# Changes to a minibinder against a glutathione transferase

The target is a glutathione transferase from Pseudomonadota.

Target sequence: MSIVLHHLEYSRSTRIIWLLEELGTPYEMVRHQRDPQTFRAPPALKDVHPLSKAPTVIIDGHCMVESGAIIEYLIERYGSDTLAPANAKDRPAYLEWLHFAEGTMSSPIIFTALAPRFGGLGPMLGGFLGAEVVKLLDHVEAAVTGPEFLVGDRLSGADIHMAYLLEVASASKLLENRPALAAYLQRLRDRPAYAKSIELGGPMIFAAMGG

Starting minibinder: MSERYTEEEIIRALMRLASEAKSLGPDDREEILEQVEEITDYGDPEEAREILRTVFPIFDYIEDF

In silico complex, binder last:
Amino acid sequence: MSIVLHHLEYSRSTRIIWLLEELGTPYEMVRHQRDPQTFRAPPALKDVHPLSKAPTVIIDGHCMVESGAIIEYLIERYGSDTLAPANAKDRPAYLEWLHFAEGTMSSPIIFTALAPRFGGLGPMLGGFLGAEVVKLLDHVEAAVTGPEFLVGDRLSGADIHMAYLLEVASASKLLENRPALAAYLQRLRDRPAYAKSIELGGPMIFAAMGG
Amino acid sequence: MSERYTEEEIIRALMRLASEAKSLGPDDREEILEQVEEITDYGDPEEAREILRTVFPIFDYIEDF
């Protein structure tokens, strides 16, 4: 039984470090650094997976990409008692939130965070994306106004998938007027496995990403 | 019943197109820019091209994060 995580600094792959630390399963990490000039993923990632993506995880020799799929698979295999919803009635909401992170929220959030580095978006595209970001953050905030986690009464893979995007949003100053989201993110940051993931893999967000 | 798209729907279509076109070479991206009139009911095709030119480089980066 083997798990090898290919980790790229300042990327979605930080989700998988945190997941594996919450699970307590043994794993090996191969660390990749970004090109210092272009800040792009290094060529060596192409040798791991044809799409050159992070995270890439090798599980018993099977090379797997897509952070949502990796999280879902590892939890089903190693963490169904701890990181999946305790109540079966919560499974639809769990799957919806788990897949919402990359299926709906990721592009508007990360795109907005990167736009200043490319001269901004102009009024039409900027107006459209700004409205989308507000709707998406309102949706997440409603879910954690009162409840401590996205689904049920405990941490799940849905929270683990979401946290990276809230770190991007935080670094882009999108959480300044959203106290429930800020408190939610801080609850996640306060977990020992979260702190360990930063120690092992570095910060989730490159500071210059927001500016 | 309308075959026309709202401004929001057109922007979403252009964003999806740009996302699907990431990692394509310059010739393939140029073909997309040339064909934008066929996929948009928006009144100014050059405005649609400018949106695509703005978003293409950002989508090249987004998958690295």
């Amino acid at each position: 039984m083997s798990i090898v995580l290919h980790h790229l600094e300042y990327s979605r792959s930080t989700r998988i470090i945190w997941l594996l630390e919450e699970l307590g399963t043994p794993y090996e990490m191969v660390r990749h650094q970004r090109d210092p000039q272009t800040f792009r993923a290094p060529p060596a990632l192409k040798d791991v997976h044809p799409l050159s993506k992070a995270p890439t995880v090798i599980i018993d020799g099977h090379c797997m990409v897509e952070s949502g799929a990796i999280i879902e698979y590892l939890i089903e295999r190693y963490g169904s008692d701890t990181l999946a919803p305790a109540n079966a009635k919560d499974r639809p909401a769990y799957l919806e939130w788990l897949h919402f992170a990359e299926g709906t929220m990721s592009s508007p959030i990360i795109f907005t965070a990167l736009a200043p580095r490319f001269g901004g978006l102009g009024p039409m595209l900027g107006g459209f994306l700004g409205a989308e970001v507000v709707k998406l953050l309102d949706h997440v905030e409603a879910a954690v106004t009162g409840p401590e986690f996205l689904v049920g009464d405990r941490l799940s893979g849905a929270d683990i998938h979401m946290a990276y995007l809230l770190e991007v949003a935080s670094a882009s100053k999108l959480l300044e007027n959203r106290p429930a989201l800020a408190a939610y993110l801080q609850r996640l940051r306060d977990r020992p496995a979260y702190a360990k993931s930063i120690e092992l893999g570095g910060p989730m967000i490159f500071a210059a990403m927001g500016g | 019943m309308s075959e026309r798209y709202t401004e929001e729907e057109i922007i979403r279509a252009l964003m999806r197109l740009a996302s699907e076109a990431k990692s394509l070479g310059p010739d393939d991206r140029e073909e997309i820019l040339e064909q934008v009139e066929e996929i948009t009911d928006y009144g100014d095709p050059e405005e649609a091209r400018e949106i695509l030119r703005t978003v293409f480089p950002i989508f090249d980066y987004i998958e690295d994060f």

All structures are computed, and each reported change in binding reflects a prediction of the variant's interface rather than a measurement.

Step 1. E47S, V55R and F65I together rank lower than the starting design, which remains the parent. The variant cannot be placed reliably on the target. In the parent, binder Glu47 touches target Met124, Val55 meets target Phe111 and Leu125, and the terminal Phe65 lies against target Arg34, Phe39, Leu114 and Met209. A charged arginine may suit the hydrophobic surroundings of position 55 poorly.

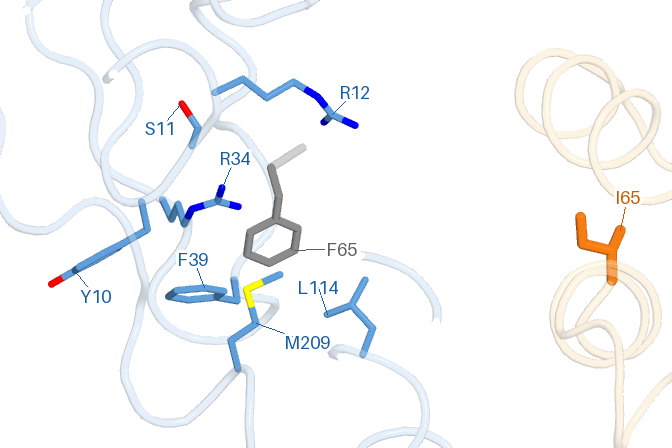
F65I overlaid on the parent's pose near target Arg34, Phe39, Leu114 and Met209, with the old side chain gray, the new one orange and target residues blue. Here and below, any dashes link polar atoms that lie close in one sampled model; the description keeps to bonds found in a majority of the models.

Step 2. With R12I and E47I, the modelled interface deteriorates, and the pose becomes uncertain. In the parent, binder Arg12 on helix 1 rests against target Phe128 and forms a salt bridge with Glu132. Isoleucine cannot supply that charge, a plausible cost, although the change beside target Met124 may also contribute.

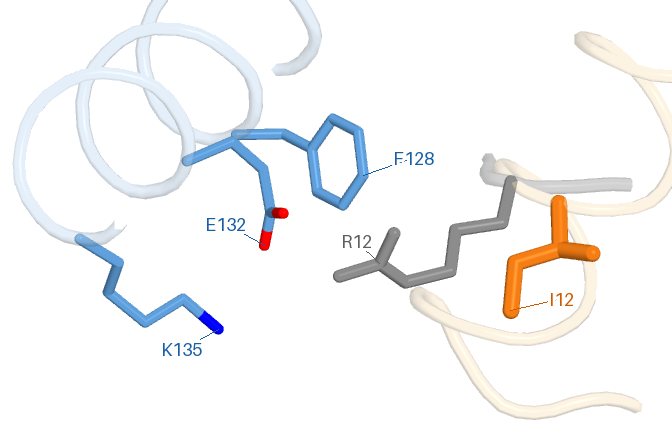
R12I overlaid on the parent's pose, with target Phe128, Glu132 and Lys135.

Step 3. V55E, F59L and E63L come out behind in the prediction, with no dependable pose. All lie on helix 3, where the parent's Val55 and Phe59 cover target Phe111 and Glu63 only grazes the target. Like the earlier arginine, glutamate at 55 would bring charge to a nonpolar patch.

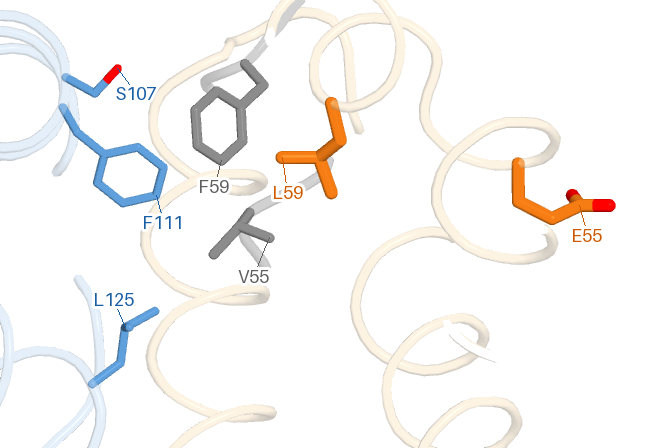
V55E and F59L overlaid on the parent's pose, with target Ser107, Phe111 and Leu125.

Step 4. E8K, F59Y and D64N leave the ranking about level, and the parent is retained. Binder Lys8 keeps the contact with target Phe128 and removes a like-charge pairing with Glu132, while Tyr59 still meets target Phe111. Asn64 keeps a backbone hydrogen bond to target Arg34 but gives up the salt bridge with Arg40, and binder Asp60 and Tyr61 also lose their contacts with that arginine. Favorable and unfavorable effects may cancel.

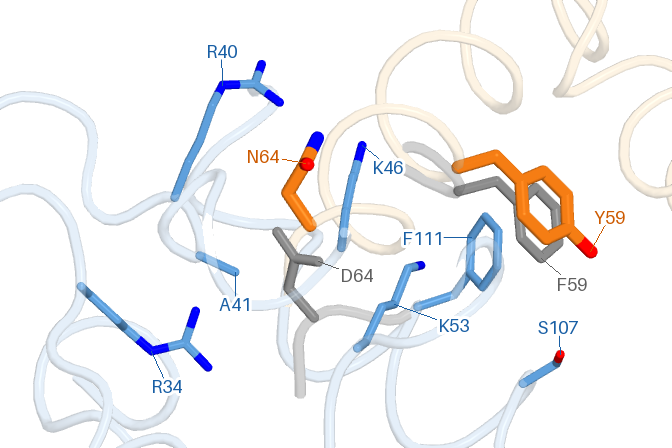
D64N and F59Y, with target Arg34, Arg40, Ala41 and Phe111.

Step 5. M15Q, E63K and D64R give a predicted loss, and the binder's placement is unreliable. Glutamine makes position 15 more polar where methionine meets target Phe111 and Leu129. The other changes turn acids into bases near target Lys53, Arg34 and Arg40, which could introduce repulsion.

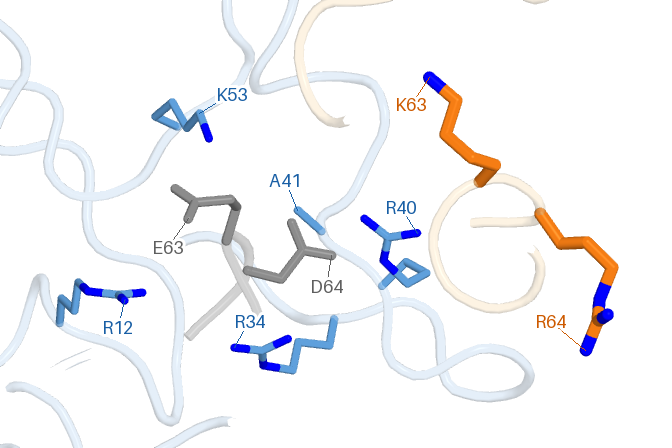
D64R and E63K overlaid on the parent's pose, with target Arg12, Arg34, Arg40 and Lys53.

Step 6. I58L and F59Y improve the modelled interface, and this variant becomes the parent. Binder Leu58 stays against target Phe111, Leu114 and Phe118 but leaves Ala115, and Tyr59 keeps its contact with Phe111. Elsewhere, binder Met15 reaches target Phe128 and Thr54 reaches Leu125, while Val55 loses Phe111. The hydrophobic face may fit better after this adjustment, but neither change is tested alone.

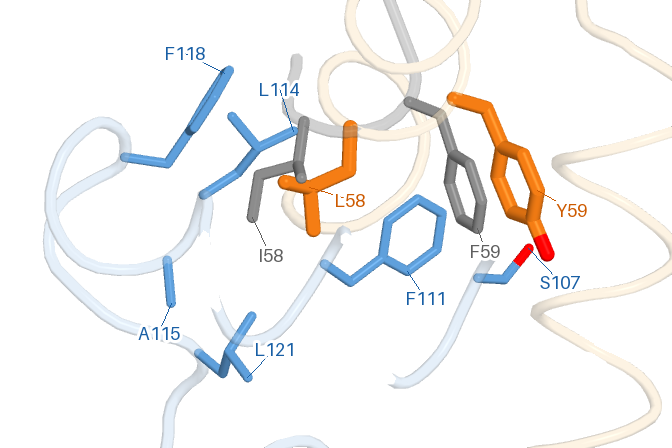
I58L and F59Y, with target Phe111, Leu114, Ala115 and Phe118.

Step 7. I11V and F65M make no appreciable difference in the prediction and are not carried forward. Binder Val11 retains target Met124 and Phe128 and also touches Leu125. Met65 keeps the backbone hydrogen bond with target Arg12 and the contact with Met209, but trades Arg34, Phe39 and Leu114 for Ile110 and loses the bond to Tyr164. Both sites appear to tolerate another hydrophobic residue.

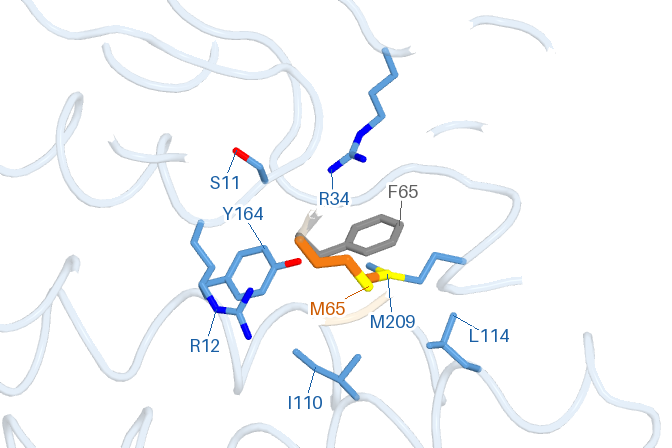
F65M, with target Arg12, Ile110, Tyr164 and Met209.

Step 8. E8D, L58I and Y59G rank far lower, and no reliable pose emerges. Aspartate shortens the binder's acid beside target Phe128, and isoleucine restores the starting residue at 58. Glycine removes the ring lying against target Phe111 and tends to destabilize helices, making it the likeliest cause.

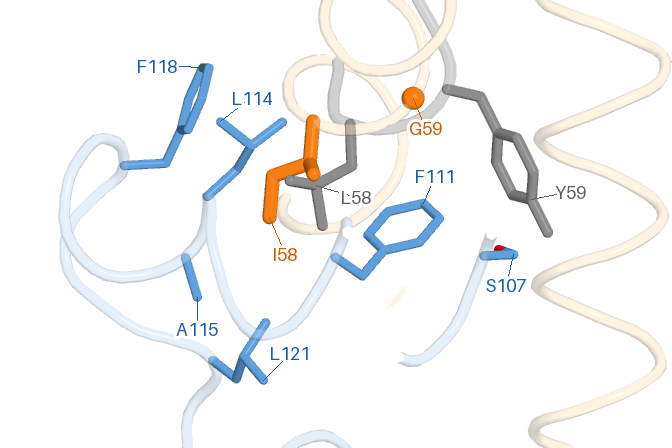
L58I and Y59G, with target Phe111, Leu114 and Phe118.

Step 9. T54L, I62A and F65M yield a predicted gain and define the new parent. Binder Leu54 meets target Leu121 and Leu125, as threonine did, but with a larger, wholly nonpolar side chain, and Leu58 now also reaches Leu121. Ala62 gives up target Ser107 and Ile110 while keeping Phe111 and its backbone hydrogen bond to target Arg12. Met65 lies against Ile110 and Leu114, with backbone bonds to target Arg12 and Tyr164. The small alanine may leave room for the methionine beside Ile110.

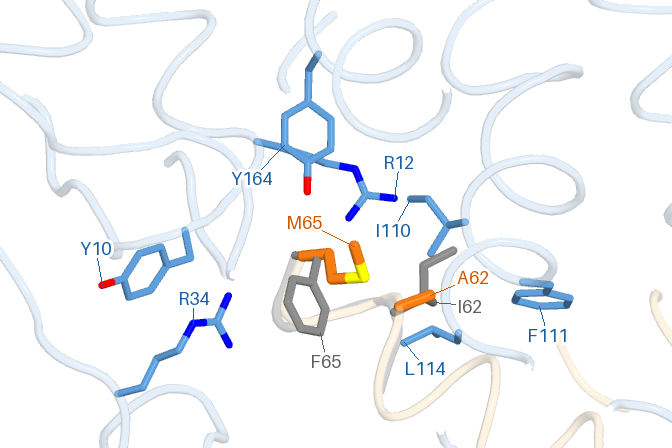
F65M and I62A, with target Arg12, Ile110, Phe111, Leu114 and Tyr164.

Step 10. P57T, L58K and E63D are predicted to impair binding severely, and the pose is uncertain. Lysine puts a charge where binder Leu58 sits among target Phe111, Leu114, Phe118 and Leu121, probably the main penalty. Threonine also adds polarity beside Phe118, and the shorter acid at 63 may not preserve the parent's salt bridge with target Lys53.

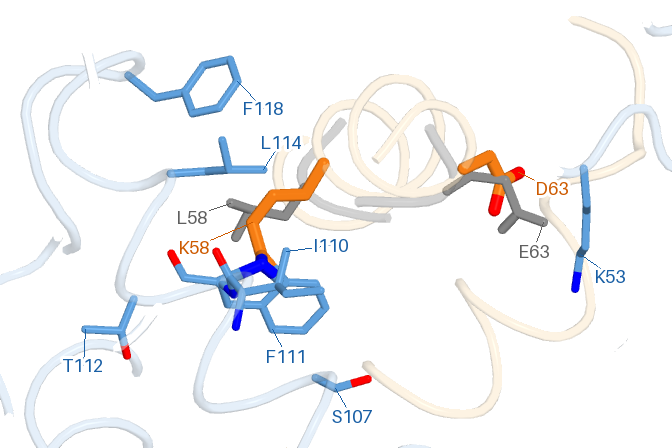
L58K and E63D, with target Lys53, Phe111, Leu114 and Phe118.

Step 11. L58F, D64Q and M65S come out far behind in the prediction, without a trustworthy placement. Phenylalanine may be too bulky for the site that leucine fills. Glutamine removes the charge paired with target Arg40, and serine offers little to target Ile110 and Leu114. These effects cannot be separated.

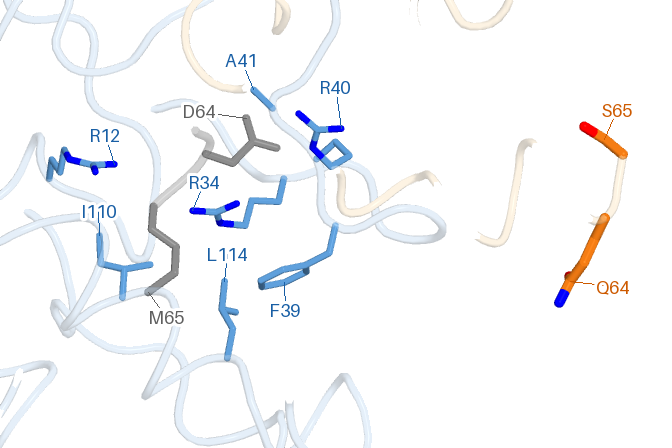
M65S and D64Q overlaid on the parent's pose, with target Arg34, Arg40, Ile110 and Leu114.

Step 12. E7L, R12I and A62I produce a large predicted loss. Binder Leu7 still touches target Met124, and Ile62 regains target Ser107 and Ile110, so hydrophobic contact is not lacking. Binder Ile12 keeps Phe128 but forfeits the salt bridge with Glu132. This agrees with step 2 in suggesting that the arginine matters, although the restored bulk at 62 may also crowd Met65.

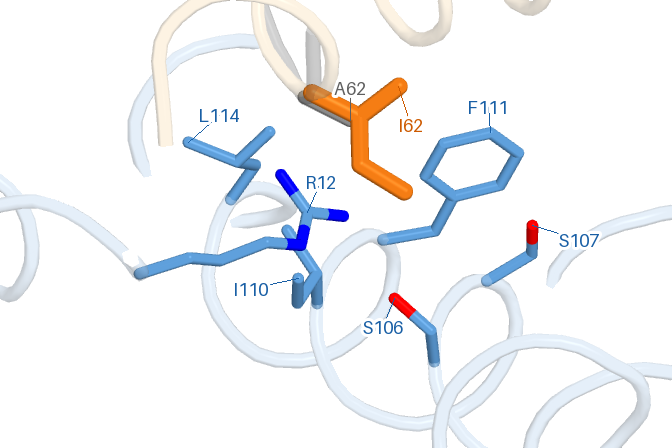
A62I, with target Arg12, Ser107, Ile110 and Phe111.

Step 13. Under E8K, M15A and A62L, the modelled interface deteriorates sharply and the binder has no well-defined position. Lysine at 8 was tolerated in step 4, which points toward the other changes. Alanine removes most of the side chain that meets target Phe111, Phe128 and Leu129, while leucine enlarges position 62 where the binder's backbone bonds to target Arg12.

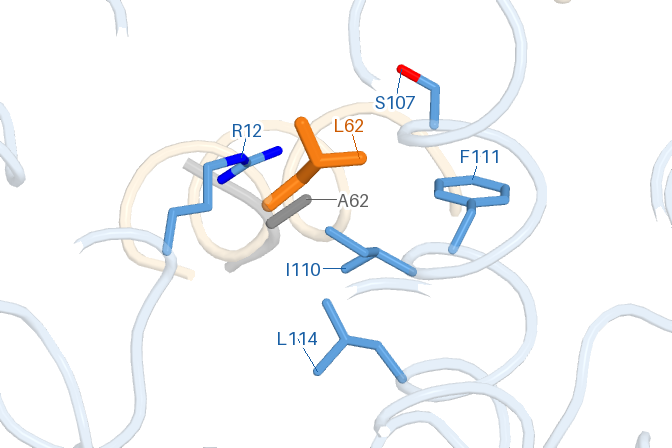
A62L, with target Arg12, Ile110 and Phe111.

Step 14. E7L, E47A and D64F rank lower. Binder Leu7 and Ala47 both keep contact with target Met124. Phe64 retains the backbone bond to target Arg34 but loses the salt bridge with Arg40 and all contact with Arg40 and Ala41. Binder Asp60 also loses its bond to Arg40. An aromatic ring seems a poor substitute for a small polar group on this basic loop.

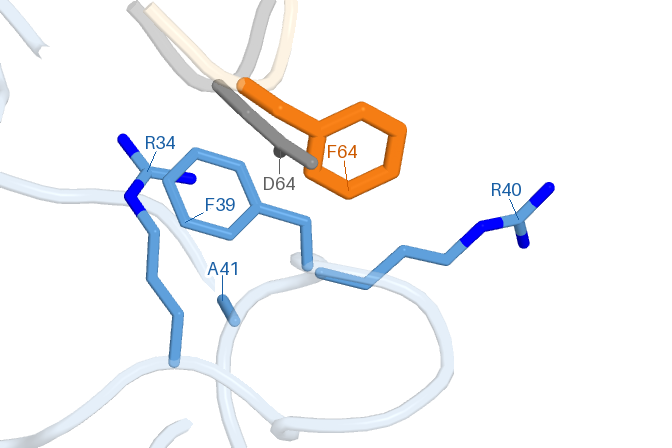
D64F, with target Arg34, Phe39, Arg40 and Ala41.

Step 15. I11V, M15Y and P57A come out ahead in the prediction and are carried forward. Each keeps its target partners: Val11 has Met124, Leu125 and Phe128, Tyr15 has Phe111, Phe128 and Leu129, and Ala57 has Phe118. Binder Tyr59 gains target Ser107 and Asp64 gains a salt bridge with Arg34, while binder Glu8 and Glu47 lose Phe128 and Met124, respectively. Tyrosine may fill the aromatic site better, and alanine is generally a better helix former than proline, but no single change can be credited.

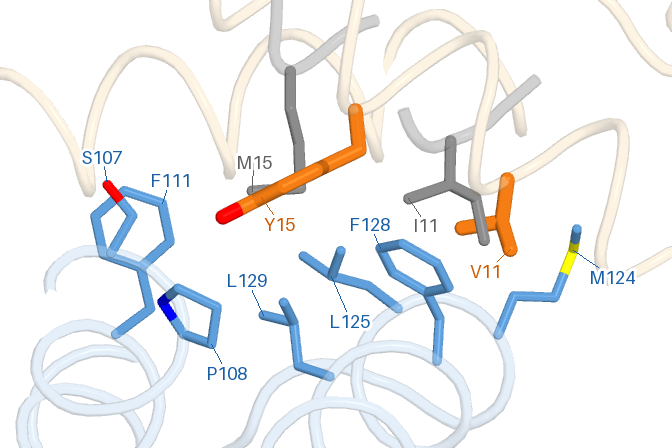
M15Y and I11V, with target Phe111, Met124, Leu125, Phe128 and Leu129.

Step 16. E7Q, Y59D and E63Y are predicted to impair binding. Binder Gln7 stays on target Met124, and Tyr63 adds a hydrogen bond to the backbone of target Leu51 and a contact with Lys53. However, Asp59 loses target Ser107 and only brushes Phe111, and binder Tyr61 leaves Arg40. Losing the ring at 59 probably outweighs the additions.

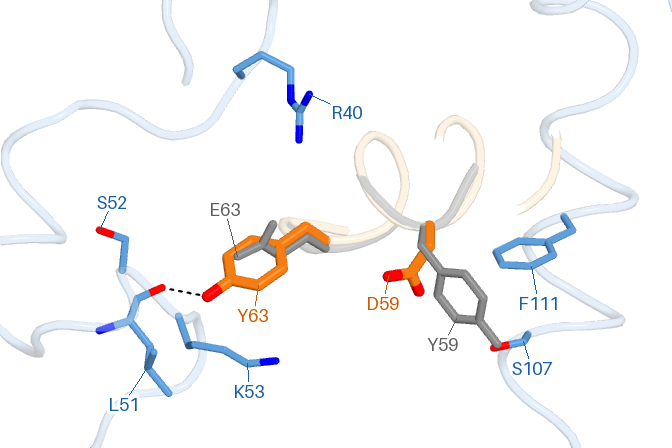
E63Y and Y59D, with target Leu51, Lys53, Ser107 and Phe111.

Step 17. E7I and A62F rank far lower, and the pose is unresolved. Isoleucine replaces the binder's glutamate beside target Met124. Phenylalanine adds a large ring where Ala62 contributes only a backbone bond to target Arg12. Crowding would fit steps 12 and 13, although every enlargement at 62 comes with changes on helix 1.

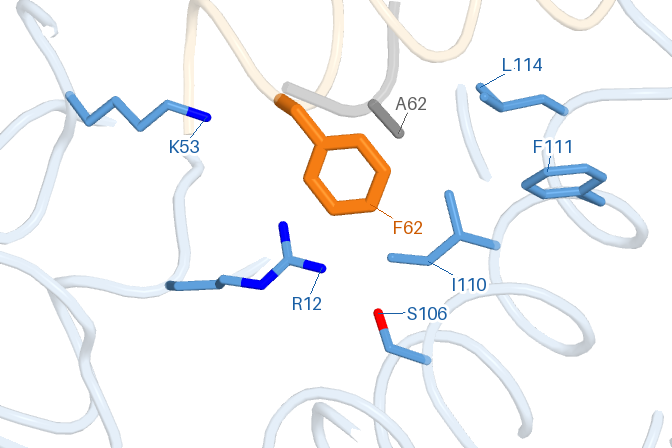
A62F, with target Arg12, Ile110, Phe111 and Leu114.

The best design is the step 15 variant, which ranks far higher than the start and has a confidently predicted interface. It carries I11V, M15Y, T54L, P57A, I58L, F59Y, I62A and F65M.

Final sequence: MSERYTEEEIVRALYRLASEAKSLGPDDREEILEQVEEITDYGDPEEAREILRLVFALYDYAEDM

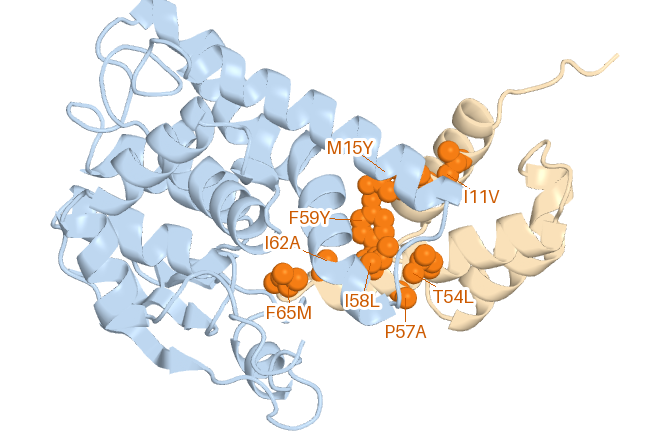
The final complex, with the target pale blue, the binder pale orange and the side chains that differ from the start as orange spheres.

Because changes come in groups, the preferences at single positions remain inferences. The predictions favor a hydrophobic binder face over target Phe111, Leu114, Phe118, Leu121, Met124, Leu125, Phe128 and Leu129. On the binder, this means aliphatic residues at 11, 54 and 55, leucine at 58, alanine at 57, and large side chains at 15 and 59, with tyrosine at both in the best design. Position 62 fares best as alanine alongside methionine at 65, which preserves backbone bonds to target Arg12 and Tyr164.

At the edges, the predictions favor complementary charges: binder Arg12 opposite target Glu132, and Asp64 opposite target Arg34 and Arg40, although asparagine is tolerated at 64 in one combination. They disfavor variants with charge at 55, 58 or 59, small side chains at 15 or 59, renewed bulk at 62, or a basic or aromatic residue at 64.